Engineer: The target is an acetyltransferase, possibly just one domain of it. Its sequence is MTMDAKGPAEGIHRAGRPLRVRLRSALLLLPAWYLPSSSLRVAFHRLRGAKVSKSAEVGYSVIIDNLYPEKVVIADSATVSARTTILAHDESFAYTGRGAQVIAETRIEQGAFVGVHCVILPGVTIGSRAIVGAGSVVTRDVPPDTVVAGVPARPVTSARRAPPTA

The starting design, an 81-residue minibinder, is HHGDRDRDRDRDRDREEDEEFLEAAIEALDEALEAILAGDRELAERQAQRIVDLPGDNPALKIAGRILASGIVTLARLRNQ

Modelled complex:
């Protein structure tokens, strides 16, 4: 029963979300991106439907999947730093005729830290207390307590070089 | 952390006021969007003004309210030229 996490989108991908939902989401985006308090940015991401803990920290201009914010979970005490993009869908295969749309739950688990300007692909889980170095593209699950960095992100093999995070 | 406790009490009061603002603002936003889609420009603009008039001292939330209200009015006017 995890079809939502890993299953392809059903039906016509261009039929998407109702206009009311898209308008509501668009109007809520500006406060969610730019308000000067993390708790207020979190509140507006939550109003868009994202499952963001009130104890999480979300930086400026974080993109939480524009079409399916409710498929993104950010757990207690997690941090998602500025300009990071968390995706829960990928339409590229459907748009180019190469396959079905992907819609999958993406999770940032308790206490995890995602650095600035990262991209987290659909369906990825960032495990508890994991650290994602700035500028990374995360294509696979990150185990708890693991530090990853790079494009694509790979575990950092030296703990004393753990990246400084903003 | 008695200094922290004073700040915690102020933070709790501010948080409660902020949450009340957000609840009222989203209720008005949802009513405004339904009004826009129904072609009821006057109702939509009343909901936008309701957001602007919400009580509260948090300047960031007042700005957020004005952003939402402006978007509502723009959408309502575009739909009902």
């Amino acid at each position: 029963m995890t079809m939502d996490a890993k299953g392809p989108a059903e039906g016509i991908h261009r039929a998407g979300r109702p206009l009311r939902v898209r308008l509501r989401s668009a109007l809520l985006l500006l406060p969610a991106w730019y308000l000067p308090s993390s708790s207020l940015r979190v509140a507006f991401h939550r109003l868009r439907g994202a499952k963001v803990s009130k104890s999480a920290e979300v930086g400026y201009s974080v993109i939480i999947d524009n079409l399916y914010p409710e498929k993104v979970v950010i757990a207690d005490s997690a941090t998602v730093s500025a300009r990071t993009t968390i995706l829960a869908h990928d339409e590229s295969f459907a748009y180019t005729g190469r396959g079905a749309q992907v819609i999958a739950e993406t999770r940032i688990e308790q206490g995890a830290f995602v650095g600035v300007h990262c991209v987290i692909l659909p369906g990825v889980t960032i495990g508890s207390r994991a650290i994602v170095g700035a500028g990374s593209v995360v294509t696979r699950d990150v185990p708890p307590d693991t530090v990853v960095a790079g494009v694509p992100a790979r575990p950092v093999t030296s703990a004393r070089r753990a990246p400084p995070t903003a | 952390h008695h200094g922290d406790r004073d700040r915690d009490r102020d933070r709790d009061r501010d948080r409660e006021e902020d949450e009340e603002f957000l609840e009222a603002a989203i209720e008005a936003l949802d009513e405004a969007l339904e009004a826009i889609l129904a072609g009821d420009r006057e109702l939509a603009e009343r909901q936008a003004q309701r957001i602007v008039d919400l009580p509260g001292d948090n300047p960031a939330l007042k700005i957020a309210g004005r952003i939402l209200a402006s978007g509502i009015v723009t959408l309502a006017r575009l739909r009902n030229q």

Where do they meet?

Analyst: On a mostly helical patch of the target, where hydrophobic L23, L27, L28, F44 and L47 are bordered by positively charged R20, R24, R46 and K54. The binder faces it with helices 1 and 3. Every structure and binding verdict here comes from computation, not experiment.

Engineer: Take G71M in binder helix 3, where the glycine only grazes target L27.

Analyst: Predicted affinity is higher, and this mutant becomes the baseline. M71 rests against target L27 and P31, probably filling space that glycine leaves empty. The binder also shifts: its D18 forms a salt bridge with target R46, and its L22 moves from target F44 to R46.

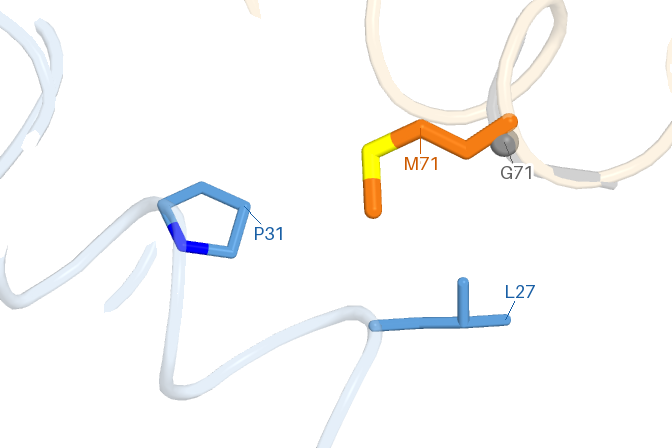
G71M near target L27 and P31, with the old binder laid onto the new pose; the old side chain is gray, the new one orange and target residues blue. Here and below, any dashes link polar atoms that lie close in one sampled model; some don't hold up in repeat predictions, and the text doesn't count them.

Engineer: What about N58D with L75V? The binder's loop residue N58 is marginally in contact with target R46 and K54, as is helix 3's L75 with target L23 and L27.

Analyst: The pair is predicted to be advantageous, and both carry forward. D58 makes a salt bridge with target K54, while V75 just brushes L27. Binder E34 also pairs with target R20. Charge complementarity is a plausible reason, but neither substitution is seen alone.

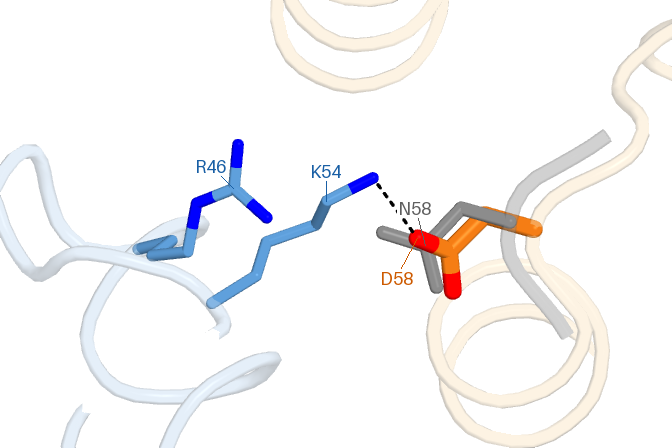
N58D with target R46 and K54.

Engineer: And L29V with D58P? L29, in binder helix 1, lies against target L28, and D58 has that bridge to K54.

Analyst: This is a much poorer predicted binder, so the baseline stays. V29 hardly reaches target R24, and P58 has no lasting contact. Either the lost hydrophobic contact or the lost charge pair could be responsible.

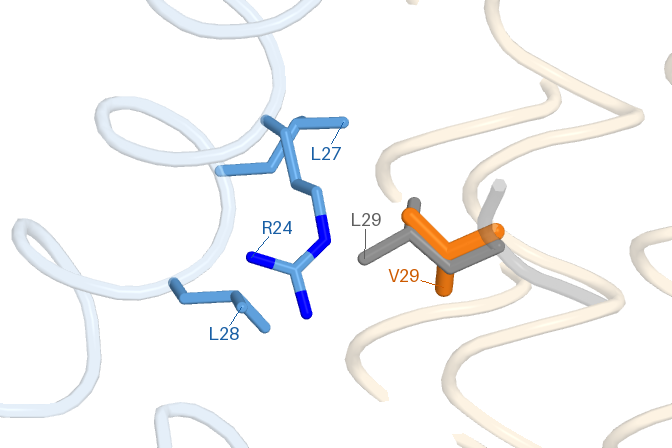
L29V with target R24, L27 and L28.

Engineer: Binder L37, further along helix 1, touches target L19, R20 and L23. How does L37I fare?

Analyst: It is predicted to be tolerated, with no real gain, so leucine stays. I37 keeps only target L19, and binder E34 loses its bridge to R20. Those contacts seem to have some slack.

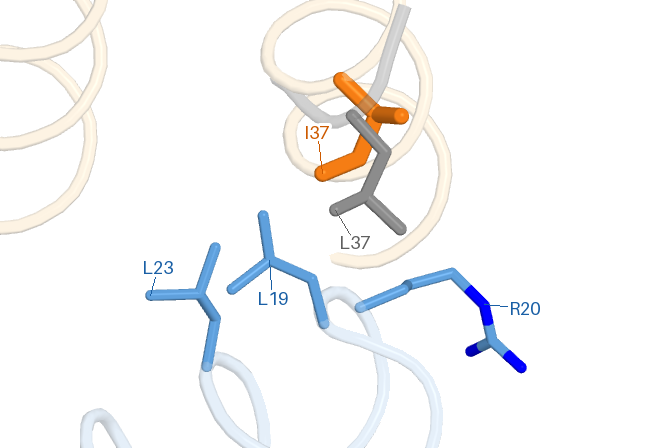
L37I with target L19, R20 and L23.

Engineer: Consider D18S with L22F, both in helix 1. Binder D18 bridges to target R46 and K54, and L22 leans on target R46 and L47.

Analyst: Predicted affinity is far lower. S18 offers a hydrogen bond to target R46 in place of the salt bridges, while F22 keeps leucine's partners and adds A43. The missing charge, the bulky ring or both may be at fault.

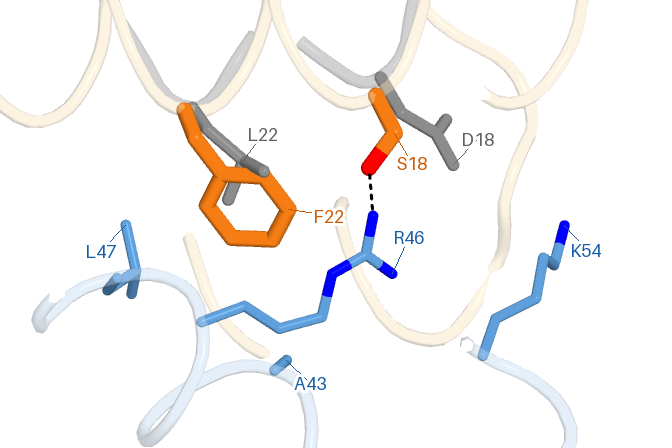
L22F and D18S with target A43, R46, L47 and K54.

Engineer: What does L22W do alone, at that same contact with target R46 and L47?

Analyst: It is predicted to be severely damaging. W22 touches target A43 and L47 but leaves R46. The spot may suit leucine's shape better than a large ring.

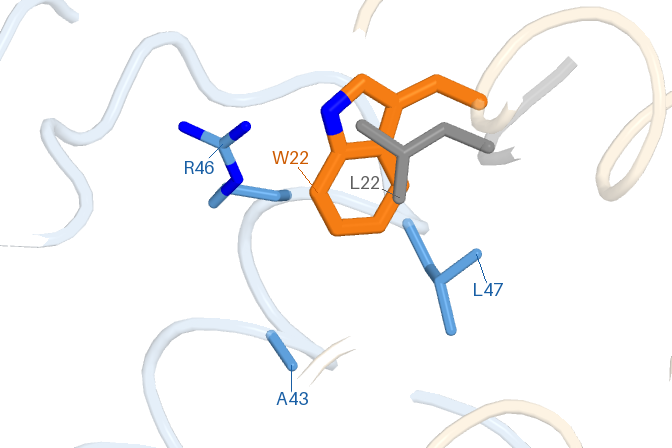
L22W with target A43, R46 and L47.

Engineer: Now L37E with D58E. Binder L37 covers target L19, R20 and L23, and D58 pairs with target K54.

Analyst: The mutant is a far poorer predicted binder. E37 gains a salt bridge to target R20 but gives up the hydrophobic contacts, and E58 finds no stable partner despite keeping the charge. The binder shifts, its E19 pairing with K54 while D18 loses its bridges. The new charge pairs apparently don't compensate, though the blame can't be divided between the substitutions.

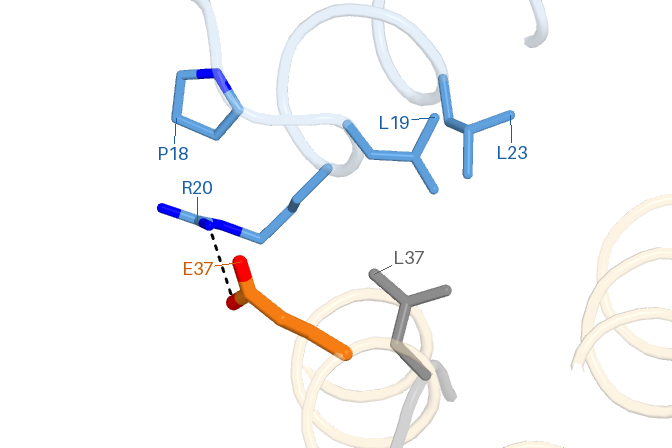
L37E with target L19, R20 and L23.

Engineer: In binder helix 3, I67 sits against target L35 and F44. What happens with I67F?

Analyst: Predicted affinity is about the same, and the baseline is kept. F67 holds those contacts and adds target P31. There seems to be room for a ring, but no reward.

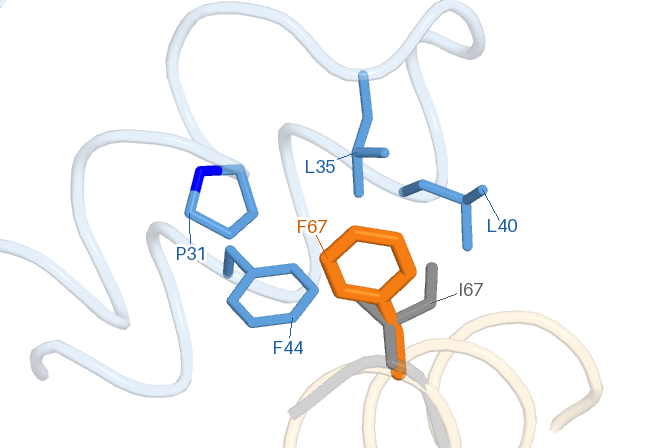
I67F with target P31, L35, L40 and F44.

Engineer: Its neighbor L68 contacts target L28 and F44. What about L68I?

Analyst: That makes a poorer predicted binder. I68 retains both partners and even adds target L47, so the contacts don't explain the drop. Isoleucine branches nearer the backbone, which may suit this helix less well.

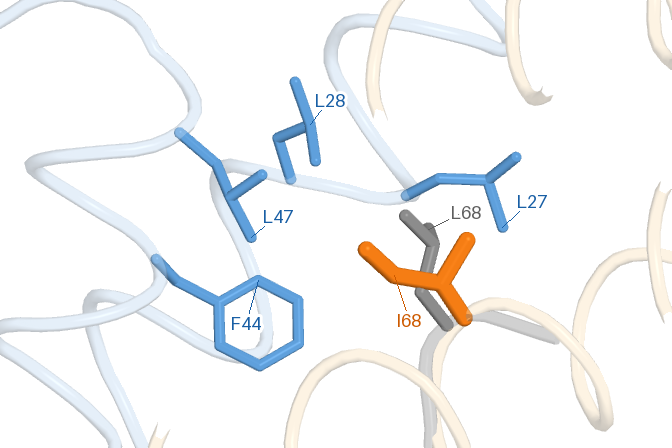
L68I with target L27, L28, F44 and L47.

Engineer: Suppose L68I comes with D30Q. Besides L68's contacts with target L28 and F44, that involves helix 1's D30, which bridges to target R20 and R24.

Analyst: Predicted affinity falls sharply, and the model can't place the binder reliably, so new contacts can't be read. This is a larger drop than with L68I alone, suggesting that D30's negative charge matters.

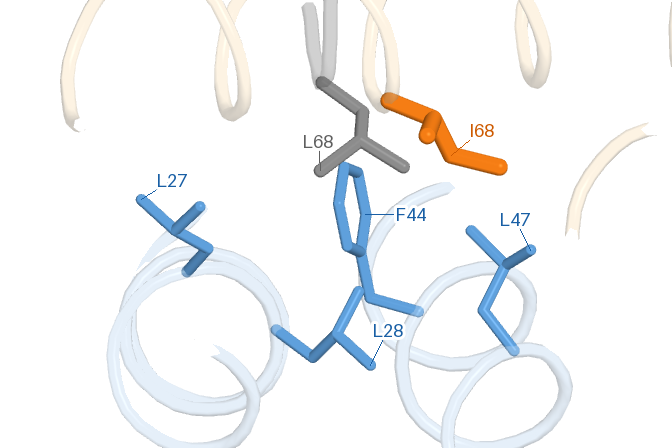
L68I with target L27, L28, F44 and L47, the mutant laid onto the earlier design's pose.

Engineer: Binder A64, in helix 3, lies against target F44. How does A64E do?

Analyst: It is predicted to be very damaging, again with no trustworthy placement. A longer, charged side chain probably can't be buried against this hydrophobic surface.

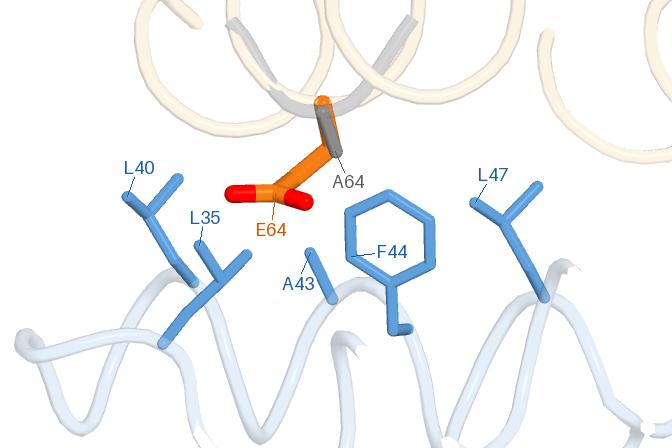
A64E with target L35, L40, A43, F44 and L47, the mutant laid onto the earlier design's pose.

Engineer: What of L22M with I67N? Binder L22 meets target R46 and L47, and I67 meets target L35 and F44.

Analyst: Predicted affinity is much lower. M22 moves to target A43 and F44, and N67 makes no persistent contact. The binder shifts, and its D18 and D58 lose their salt bridges. A polar residue may be a poor match at 67, but the change at 22 could contribute too.

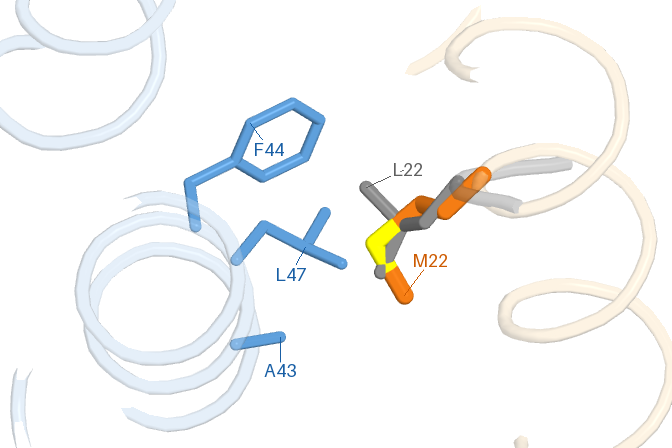
L22M with target A43, F44 and L47, the old binder laid onto the new pose.

Engineer: Take L33F with M71P. Binder L33, in helix 1, nestles against target R20, L23 and R24, and M71 against target L27 and P31.

Analyst: Together they give a much poorer predicted binder. F33 contacts target R24 and L27, while P71 has no dependable partner. Proline removes methionine's reach and tends to disrupt helices, though the ring at 33 may share responsibility.

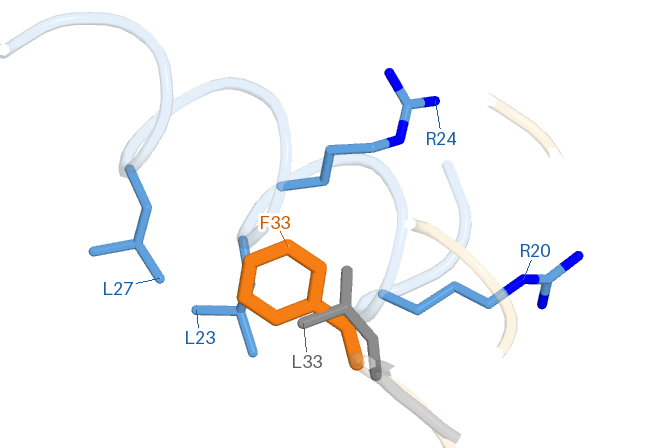
L33F with target R20, L23, R24 and L27.

Engineer: What about D18N alone, where the binder's aspartate bridges to target R46 and K54?

Analyst: The substitution is predicted to be strongly damaging. N18 only skims those residues. Since asparagine is nearly the same size, this points to the charge, which serine also lacks.

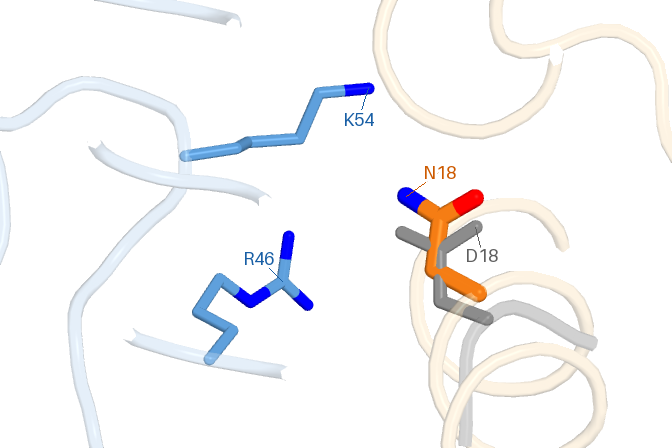
D18N with target R46 and K54.

Engineer: Binder I63, in helix 3, rests on target L40. And I63L?

Analyst: Predicted affinity is essentially unchanged, so isoleucine remains. L63 touches the same target residue, and either hydrophobic shape seems to serve.

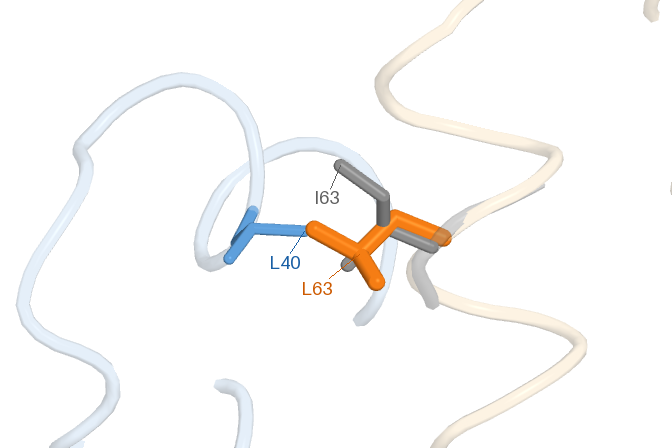
I63L with target L40.

Engineer: How about I26N in binder helix 1, where the isoleucine lies against target R24 and L47?

Analyst: It is a better predicted binder and becomes the baseline. N26 hydrogen-bonds to target R24 and to the backbone of L47. Its amide probably satisfies polar groups that isoleucine can only cover.

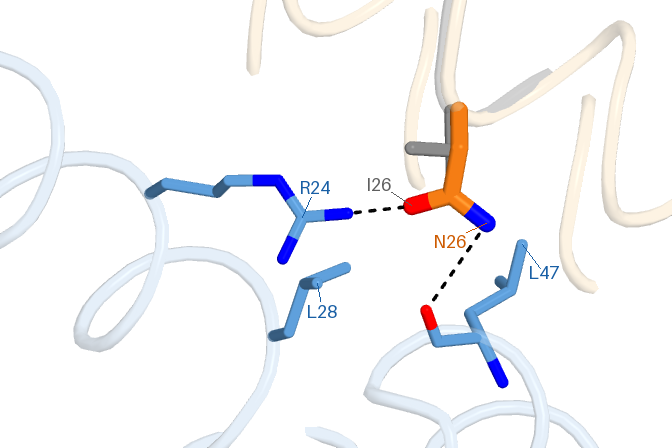
I26N with target R24, L28 and L47.

Engineer: And L33Y, with binder L33 still against target R20, L23 and R24?

Analyst: Predicted affinity is lower, so leucine is retained. Y33 keeps target R20 and L23 but loses R24, and binder L37 comes off R20. As with phenylalanine, a ring may fit this spot awkwardly.

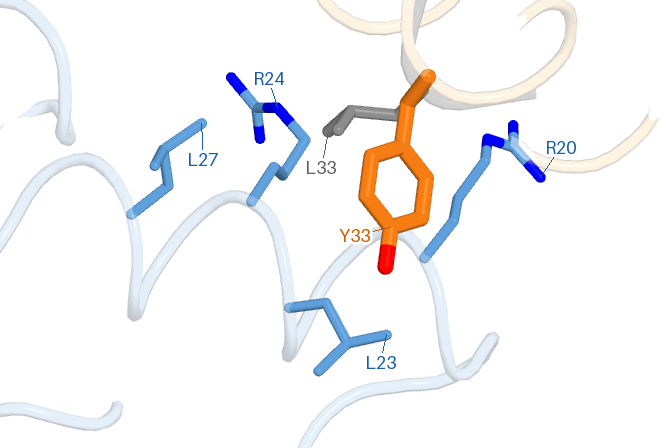
L33Y with target R20, L23, R24 and L27.

Engineer: Which design comes out best overall?

Analyst: The one carrying I26N, N58D, G71M and L75V. Its predicted affinity is far higher than the starting design's, and its interface is modelled with confidence. Its sequence is HHGDRDRDRDRDRDREEDEEFLEAANEALDEALEAILAGDRELAERQAQRIVDLPGDDPALKIAGRILASMIVTVARLRNQ

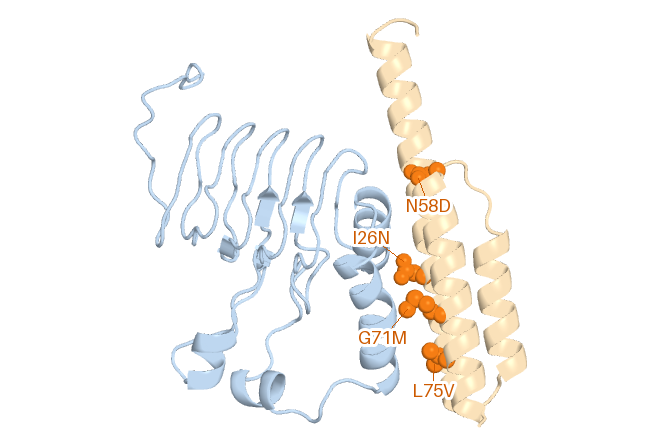
The final complex, with the target pale blue, the binder pale orange and side chains that differ from the start as orange spheres.

Engineer: So what does this target want from a binder?

Analyst: The predictions favor a hydrophobic center bordered by acidic residues. In the center, binder A64, I67 and L68 cover target F44 and its surroundings, and M71 reaches target L27 and P31. Leucine is preferred at binder positions 22, 33 and 68, while 37, 63 and 67 accept some hydrophobic alternatives.

At the border, binder D18 pairs with target R46 and K54, D30 with R20 and R24, and D58 with K54. The case is clearest for D18, since positions 30 and 58 change only alongside others. Binder position 26 favors asparagine, which hydrogen-bonds to target R24 and the L47 backbone.

The predictions argue against neutralizing those aspartates, placing a charge at binder position 64, or putting aromatic rings at 22 or 33. Prolines at 58 or 71 and polar residues at 37 or 67 also look risky, though that evidence comes only from paired substitutions.